The binder covers a surface of the Barstar family protein from Mesorhizobium in which nonpolar strand residues are flanked by helices and loops bearing several arginines. Nothing here has been assayed: the structures and all effects on binding are a model's predictions.

Target sequence: MKLAKIEELLCSTQAPHVIQLLRADDEFVHRLEAAGHSVVHLDGASMRAPSQAFVCFGAAFRFPSSVANYAGFEDWMRDLSWLNTPGAGWVVLIRNARHLLGGERSQRDTLLSSLAAIGGDWAKPVSQGEWWGRPAIPFHTLLIG

Starting binder sequence: MKLTEDQKDMADAFVKVLVKKIKAGDDVERSDYIPIVAIDDPTEEEEELAEELYAYAERRLREALAQ

A model of the two together, with the target as the first chain:
């Protein structure tokens, strides 16, 4: 089976929403930005436990208030209305991914599942009554390193 | 080519996500959570690594679901 071309996947709302990627150089990132993605950079070495991941995501996505648990984290990540919605969608790029939650490895699957669920939620259009709706928007997380 | 322990650990985390969703009766696709290494213009070594990662994850998934 041929590997899917990553740039085409990132422009779609399709799963998988959390992906291991072997390589992402500056030219790759520039192509994503030129295509209209918002590329959000995070360092897995700075996120050794879930609380640190919530802080790092909060800084990167400029959360309106701090979060203490997955429910609050997911609520903000499904919202992002204080940011400009990217035309081609969101790409979260986590480098040093081998260190992600390295201090609490038993929590890795919970964080990955949370990020996948967020991507799946963004893939669904949201009806906000008769005034405001949000179309399906690509949201993918890339783990590198 | 042999996967490192770090590579296996991350792949196992992805497999665990998928196993939990399947066992909970959630409607999921295996491709949603099996590590997919997608690279434009991969080297021969990168292709081999991607194939090894996919093969490892598929084997672990099959083992977990056979219980």
């Amino acid at each position: 089976m041929k590997l899917a071309k990553i740039e085409e996947l990132l422009c779609s709302t399709q799963a998988p929403h959390v992906i291991q990627l072997l390589r992402a150089d500056d030219e790759f990132v520039h192509r994503l930005e030129a295509a209209g993605h918002s590329v959000v950079h995070l360092d897995g070495a700075s996120m050794r436990a879930p609380s640190q991941a919530f802080v790092c995501f909060g800084a990167a996505f400029r959360f309106p208030s701090s979060v203490a648990n997955y429910a609050g984290f997911e609520d903000w990540m499904r919202d992002l209305s204080w940011l400009n919605t990217p035309g081609a969608g969101w790409v979260v790029l986590i480098r040093n991914a081998r260190h992600l939650l390295g201090g609490e490895r038993s929590q890795r699957d919970t964080l990955l599942s949370s990020l996948a669920a967020i991507g799946g939620d963004w893939a669904k259009p949201v009806s906000q009554g008769e005034w405001w709706g949000r179309p399906a928007i690509p949201f993918h997380t890339l783990l590198i390193g | 080519m042999k996967l490192t322990e770090d590579q296996k650990d991350m792949a196992d985390a992805f497999v665990k996500v998928l196993v939990k969703k399947i066992k909970a009766g959630d409607d999921v696709e295996r491709s949603d959570y099996i590590p997919i290494v997608a690279i434009d213009d991969p080297t021969e070594e990168e292709e081999e690594l991607a194939e090894e990662l996919y093969a490892y994850a598929e084997r672990r998934l099959r083992e977990a679901l056979a219980q």

The binder is a 67-residue minibinder. Its first helix lies against target Arg105, Arg108, Asp109 and Leu112, while its second helix, the following loop and its third helix reach target Pro16, Gln20, Leu22 and Arg23. Every swap is made in the binder, on the running best.

The first design has lysine in place of Ala13, isoleucine in place of Val17, alanine in place of Asp32 and aspartate in place of Glu46. It is predicted to bind far worse than the start, and has no reliable placement. Ala13 had rested on target Arg108, which could repel a lysine, and the shorter Asp46 may struggle to reach target Arg23, but the swaps cannot be judged separately.

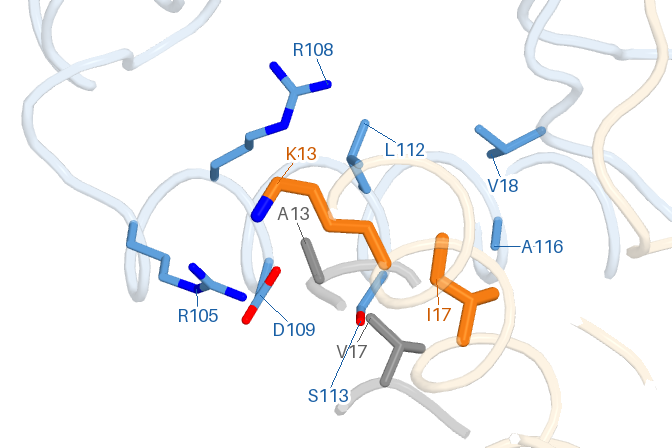
Isoleucine in place of Val17 and lysine in place of Ala13 near target Arg108, Asp109 and Leu112, with old side chains gray, new ones orange and target residues blue. Throughout, dashed lines are the polar contacts of just the one model drawn; the text follows the consensus of the predictions, so the two can differ.

With valine in place of Ile36, in the second helix, and methionine in place of Ala38, in the loop, the modelled interface improves. Both keep their earlier contacts, with target Pro16 and Ile6 respectively, and both now touch target Ile19 and form backbone hydrogen bonds with target Gln20. Long, flexible methionine plausibly fills nonpolar space that alanine leaves empty. This pair is carried forward.

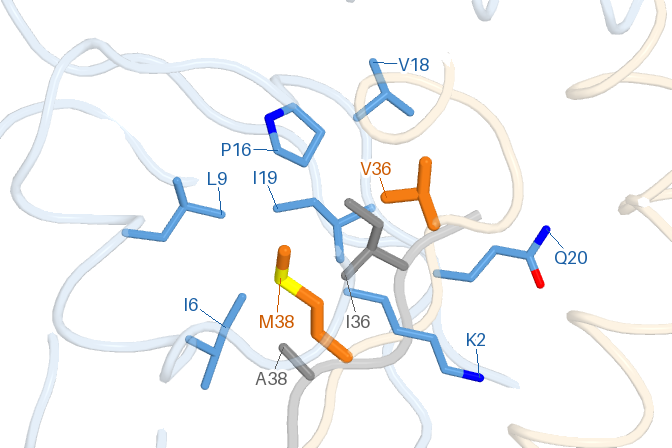
Methionine in place of Ala38 and valine in place of Ile36, with target Ile6, Pro16, Ile19 and Gln20.

Glutamate in place of both Lys20 and Ile34 makes the modelled interface deteriorate sharply. Lys20, in the first helix, loses its salt bridge to target Asp109, and an acid there may be repelled. Glu34 only grazes the target, while binder Met38 gives up its contact with target Ile19 and its backbone bond to target Gln20.

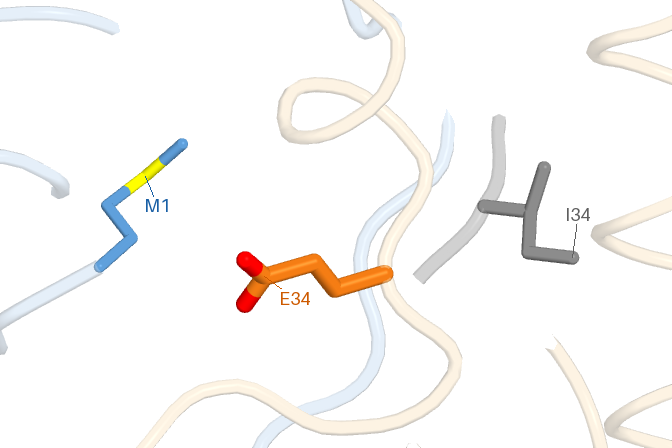
Glutamate in place of Ile34, beside target Met1.

Tyrosine in place of Ala11 and asparagine in place of Val17, both in the first helix, give a design predicted to bind much worse. It adopts no dependable orientation. Val17 had packed against target Asp109 and Ser113, a role that may suit polar asparagine poorly; Ala11 had no lasting contact, but tyrosine could crowd the binder's own fold.

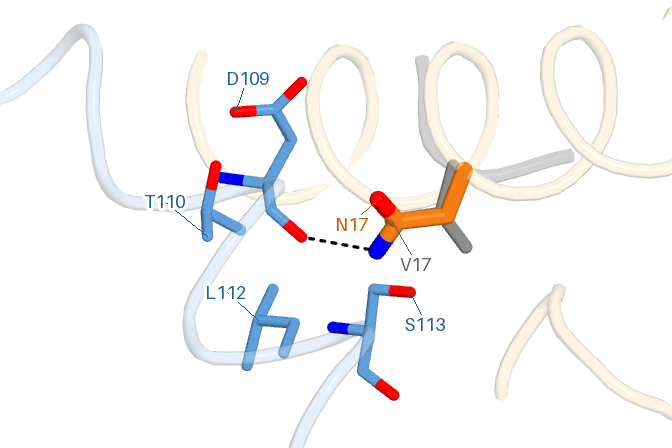
Asparagine in place of Val17, with target Asp109, Leu112 and Ser113.

The next design has valine in place of Ile39 and lysine in place of Glu46. The modelled interface deteriorates greatly, and the binder's position becomes uncertain. Ile39 had touched target Leu22 and Arg23, and Glu46, in the third helix, had paired with that arginine. Reversing the charge seems the harsher change.

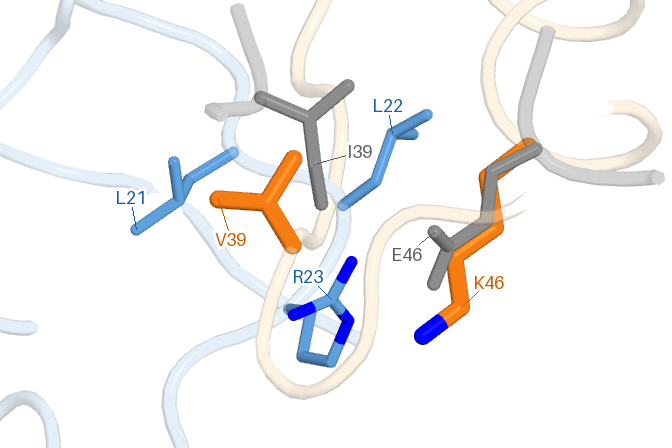
Valine in place of Ile39 and lysine in place of Glu46, laid onto the earlier pose beside target Leu22 and Arg23.

A design with serine in place of Ala13, glutamate in place of Ile34, serine in place of Pro35 and glutamate in place of Asp40 is predicted to bind better. Ser13 adds a hydrogen bond to target Arg108. Ser35, which unlike proline has a backbone NH, bonds to the backbone of target Gln20 and touches target Pro16. In the loop, Glu40 trades contacts around target Ile6 for a backbone bond to target Arg23, though it remains near the like charge of target Glu7. Credit is shared, and all four swaps enter the running best. Glu34's presence here suggests that losing Lys20 caused the earlier setback.

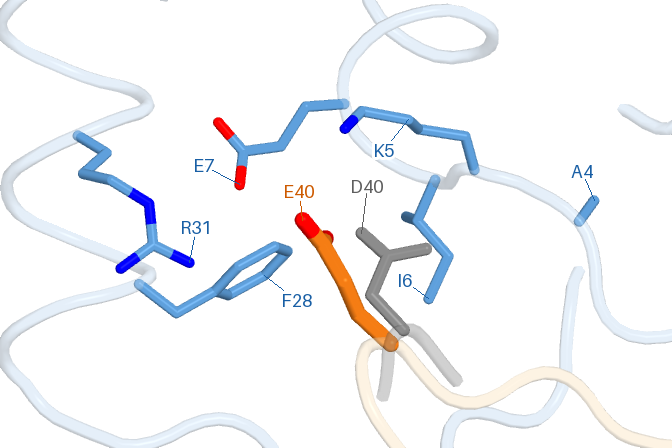
Glutamate in place of Asp40, with target Ile6, Glu7 and Arg31.

Given tyrosine in place of Arg30 and threonine in place of Val37, the binder is predicted to bind worse. Tyr30, in the second helix, merely brushes target Met1. Val37 had packed on target Leu22, which threonine scarcely touches; a hydroxyl is probably a poor substitute for a methyl beside leucine.

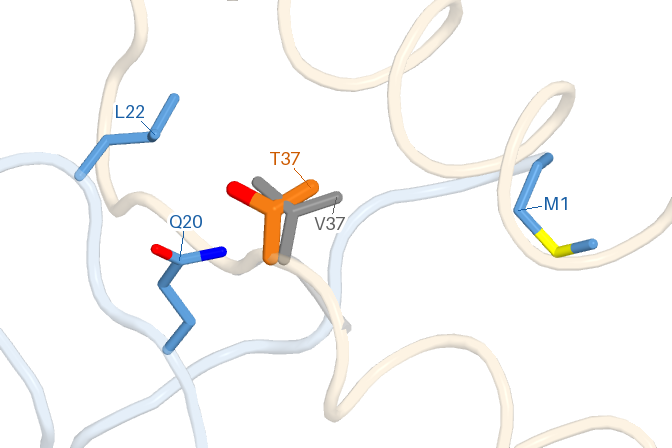
Threonine in place of Val37, with target Gln20 and Leu22.

With tryptophan in place of Asp9 and isoleucine in place of Val37, the modelled interface deteriorates steeply. No binding arrangement is convincing. Asp9, in the first helix, had formed salt bridges with target Arg105 and Arg108, which a neutral ring cannot reproduce. The larger Ile37 may also fit poorly against target Leu22.

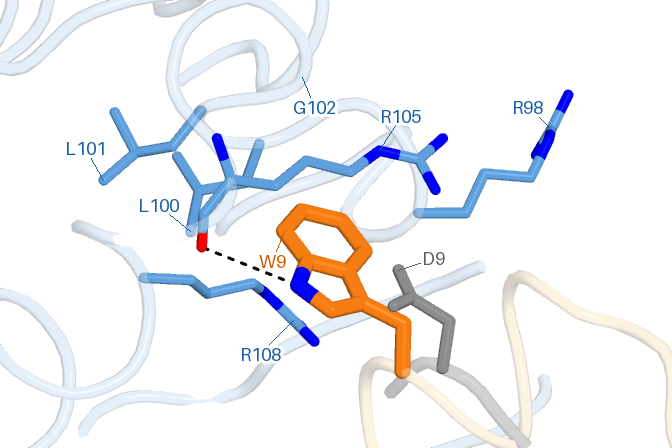
Tryptophan in place of Asp9, near target Arg105 and Arg108.

Another design combines phenylalanine in place of Asp9, proline in place of Ser31, tyrosine in place of Pro42 and lysine in place of Glu51. It is predicted to bind far worse and cannot be placed reliably. The same salt bridges are forfeited, although proline may also distort the second helix, and Pro42 and Glu51 had touched target Leu3 and Met1 respectively.

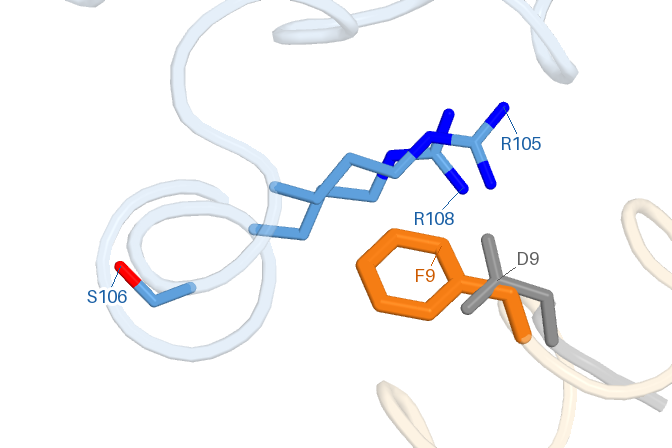
Phenylalanine in place of Asp9, near target Arg105 and Arg108.

The modelled interface responds to phenylalanine in place of Met10, lysine in place of Arg30, histidine in place of Ser31 and aspartate in place of Glu34 by deteriorating severely. Yet Phe10 keeps methionine's contacts with target Ala97, Arg108 and Leu143 and adds target Gln20, while His31 settles against target Ala15 and Pro16. Binder Met38 slips off target Pro16, but the contacts do not explain so large a decline.

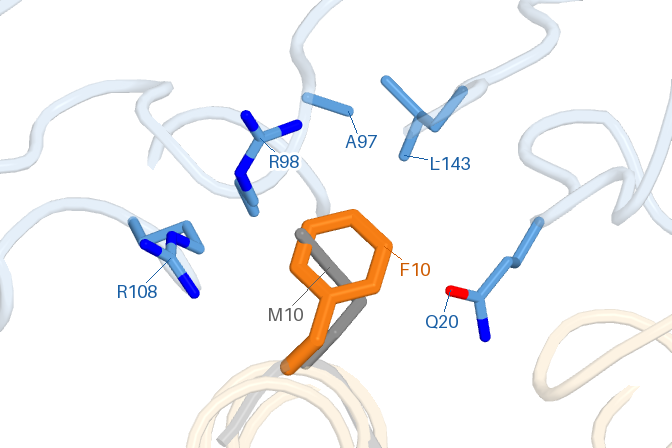
Phenylalanine in place of Met10, with target Gln20, Ala97, Arg108 and Leu143.

Aspartate in place of both Glu47 and Glu51 leaves the modelled interface about as good as before. These third-helix acids had touched target Met1, Glu47 only faintly, and the shorter side chains let go, so those contacts appear dispensable. The running best stands.

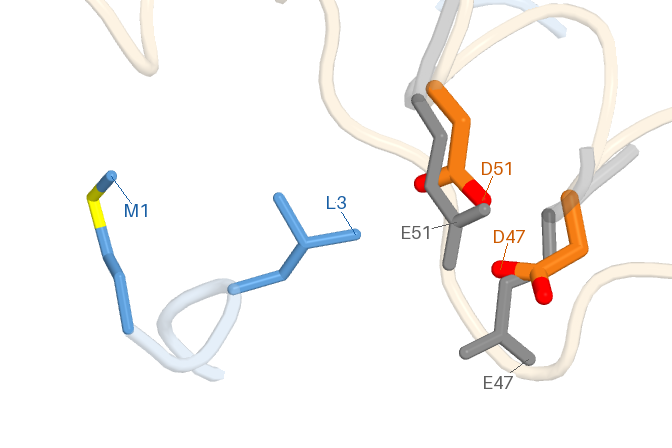
Aspartate in place of Glu47 and Glu51, near target Met1 and Leu3.

Lysine in place of Glu40 and tyrosine in place of Asp41 yield a design predicted to bind much worse. Lysine escapes the like charge of target Glu7 only to meet that of target Arg31, and loses the backbone bond to target Arg23. Tyr41 keeps its own bond to that arginine, but binder Ser13 loses its bond to target Arg108. Removing two loop acids near arginines is a plausible cause.

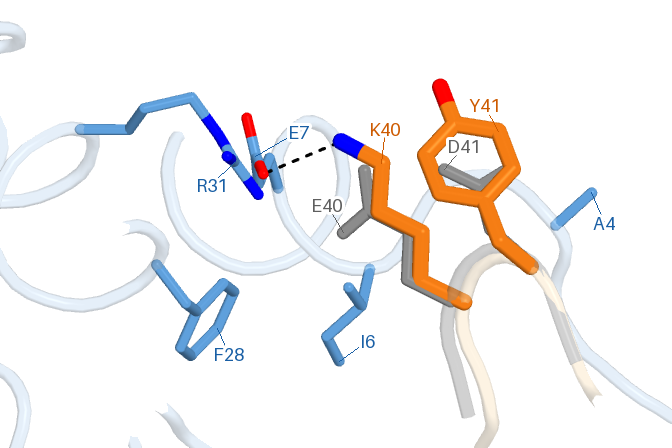
Lysine in place of Glu40 and tyrosine in place of Asp41, with target Glu7 and Arg31.

With leucine in place of Val17 and valine in place of Ile39, the design is predicted to bind better. Valine at position 17 had touched only target Asp109; leucine reaches target Val18, Leu112 and Ser113, apparently extending the nonpolar packing. Binder Ser13 and Lys16 now engage target Asp109, and binder Lys20 moves from it to target Ser113. Val39 retains only target Leu22. Both swaps are kept, and tolerance of Val39 points to Lys46 as the earlier liability.

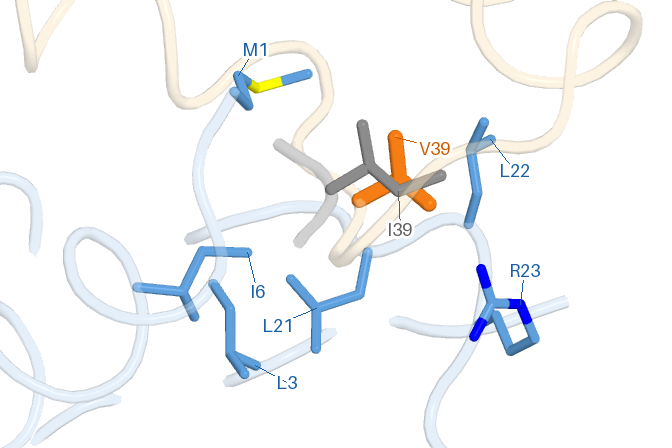
Valine in place of Ile39, with target Leu3, Leu22 and Arg23.

Proline in place of Ser35 and aspartate in place of Glu40 restore two starting residues, and the modelled interface deteriorates markedly. Proline loses the backbone bond to target Gln20 and the packing on target Pro16 and Ile19. Aspartate lacks the salt bridge that Glu40 now makes with target Arg31, presumably being too short.

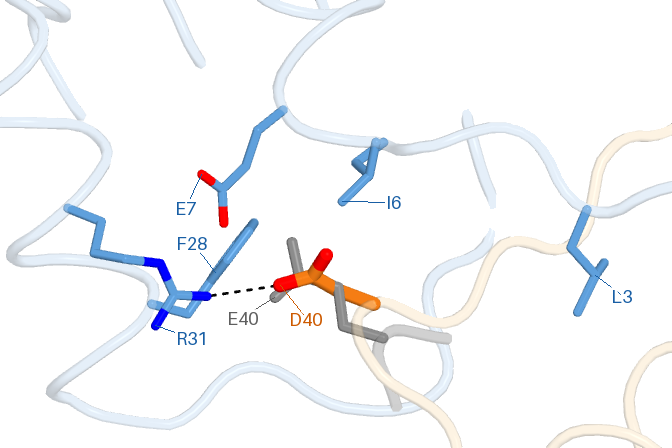
Aspartate in place of Glu40, with target Ile6, Glu7 and Arg31.

A design carrying glycine in place of Asp32, arginine in place of Ser35, threonine in place of Val37 and glutamine in place of Glu46 is predicted to bind far worse. Its placement is unresolved. Arginine may crowd the spot Ser35 occupied beside target Pro16 and Ile19, threonine again puts a hydroxyl where valine met target Leu22, and glutamine cannot form a salt bridge with target Arg23.

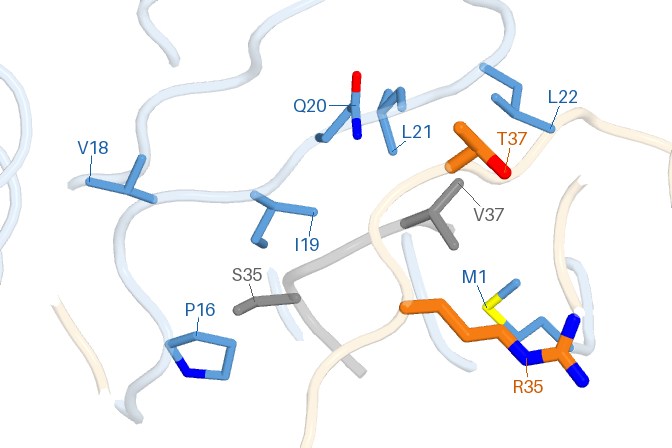
Arginine in place of Ser35 and threonine in place of Val37, laid onto the earlier pose near target Pro16, Ile19 and Leu22.

Under arginine in place of Glu34 and glutamate in place of Ser35, the modelled interface deteriorates greatly. Arg34 hardly meets the target. Glu35 preserves the backbone bond to target Gln20 but loses target Ile19, and binder Leu17 leaves target Val18. The backbone bond alone thus seems insufficient.

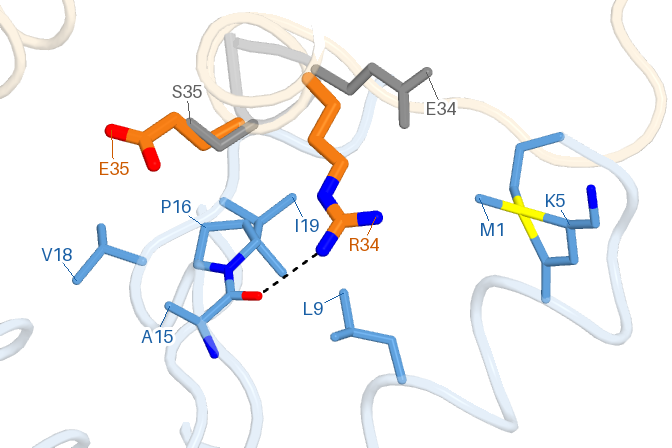
Glutamate in place of Ser35 and arginine in place of Glu34, with target Met1, Pro16 and Ile19.

Serine in place of Asp9, leucine in place of Phe14, glycine in place of Ser35 and leucine in place of Met38 give a design predicted to bind much worse. Backbone bonds survive, but side-chain contacts thin out. Ser9 hydrogen-bonds to target Arg108 without either salt bridge; Leu14, in the first helix, loses target Val18, Ile19 and Leu143; Gly35 loses target Pro16 and Ile19; and Leu38 loses target Leu9. Any of these could contribute.

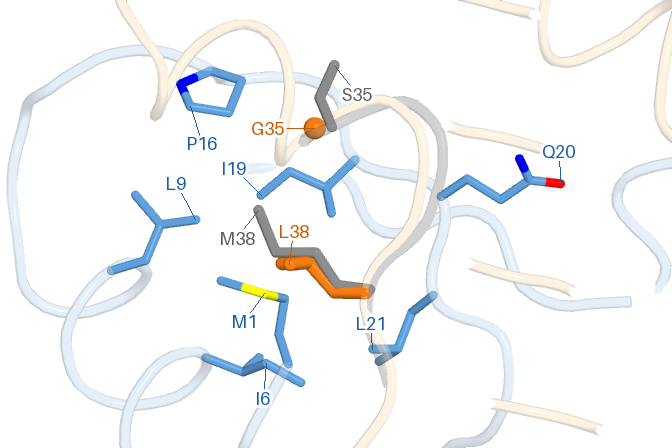
Leucine in place of Met38 and glycine in place of Ser35, with target Leu9, Pro16, Ile19 and Gln20.

The best design overall carries Ser13, Leu17, Glu34, Ser35, Val36, Met38, Val39 and Glu40. It is predicted to bind far better than the start, with a confidently modelled interface.

Final binder sequence: MKLTEDQKDMADSFVKLLVKKIKAGDDVERSDYESVVMVEDPTEEEEELAEELYAYAERRLREALAQ

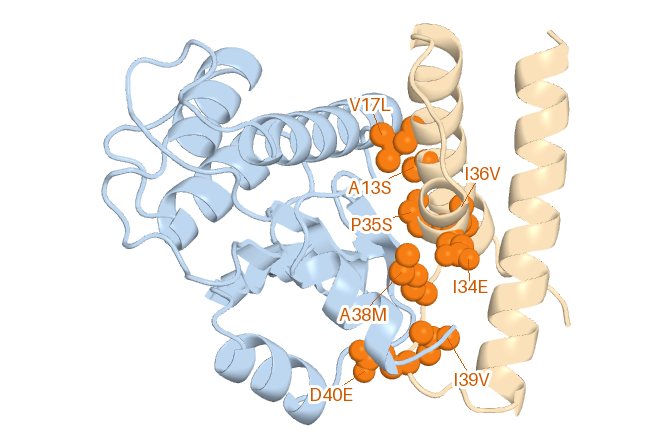
The final complex, with the target pale blue, the binder pale orange and side chains that differ from the start as orange spheres.

The predictions favor a binder whose residues 35 to 41 form backbone hydrogen bonds with target Gln20, Leu22 and Arg23, supported by a small serine at 35, valine at 37 against target Leu22, and methionine at 38 against target Ile6, Leu9 and Ile19. In the first helix they favor nonpolar Met10, Phe14 and Leu17 over the patch containing target Val18, Leu112 and Leu143, with Ser13, Lys16 and Lys20 supplying polar contacts around target Asp109. Acids belong opposite the target's arginines: binder Asp9 at Arg105 and Arg108, binder Glu40 at Arg31, and binder Glu46 at Arg23. Since swaps were always combined, each preference is an inference, but the predictions weigh against removing or reversing these charges, putting polar residues at 17 or 37, and placing proline, glycine or a long charged side chain at 35.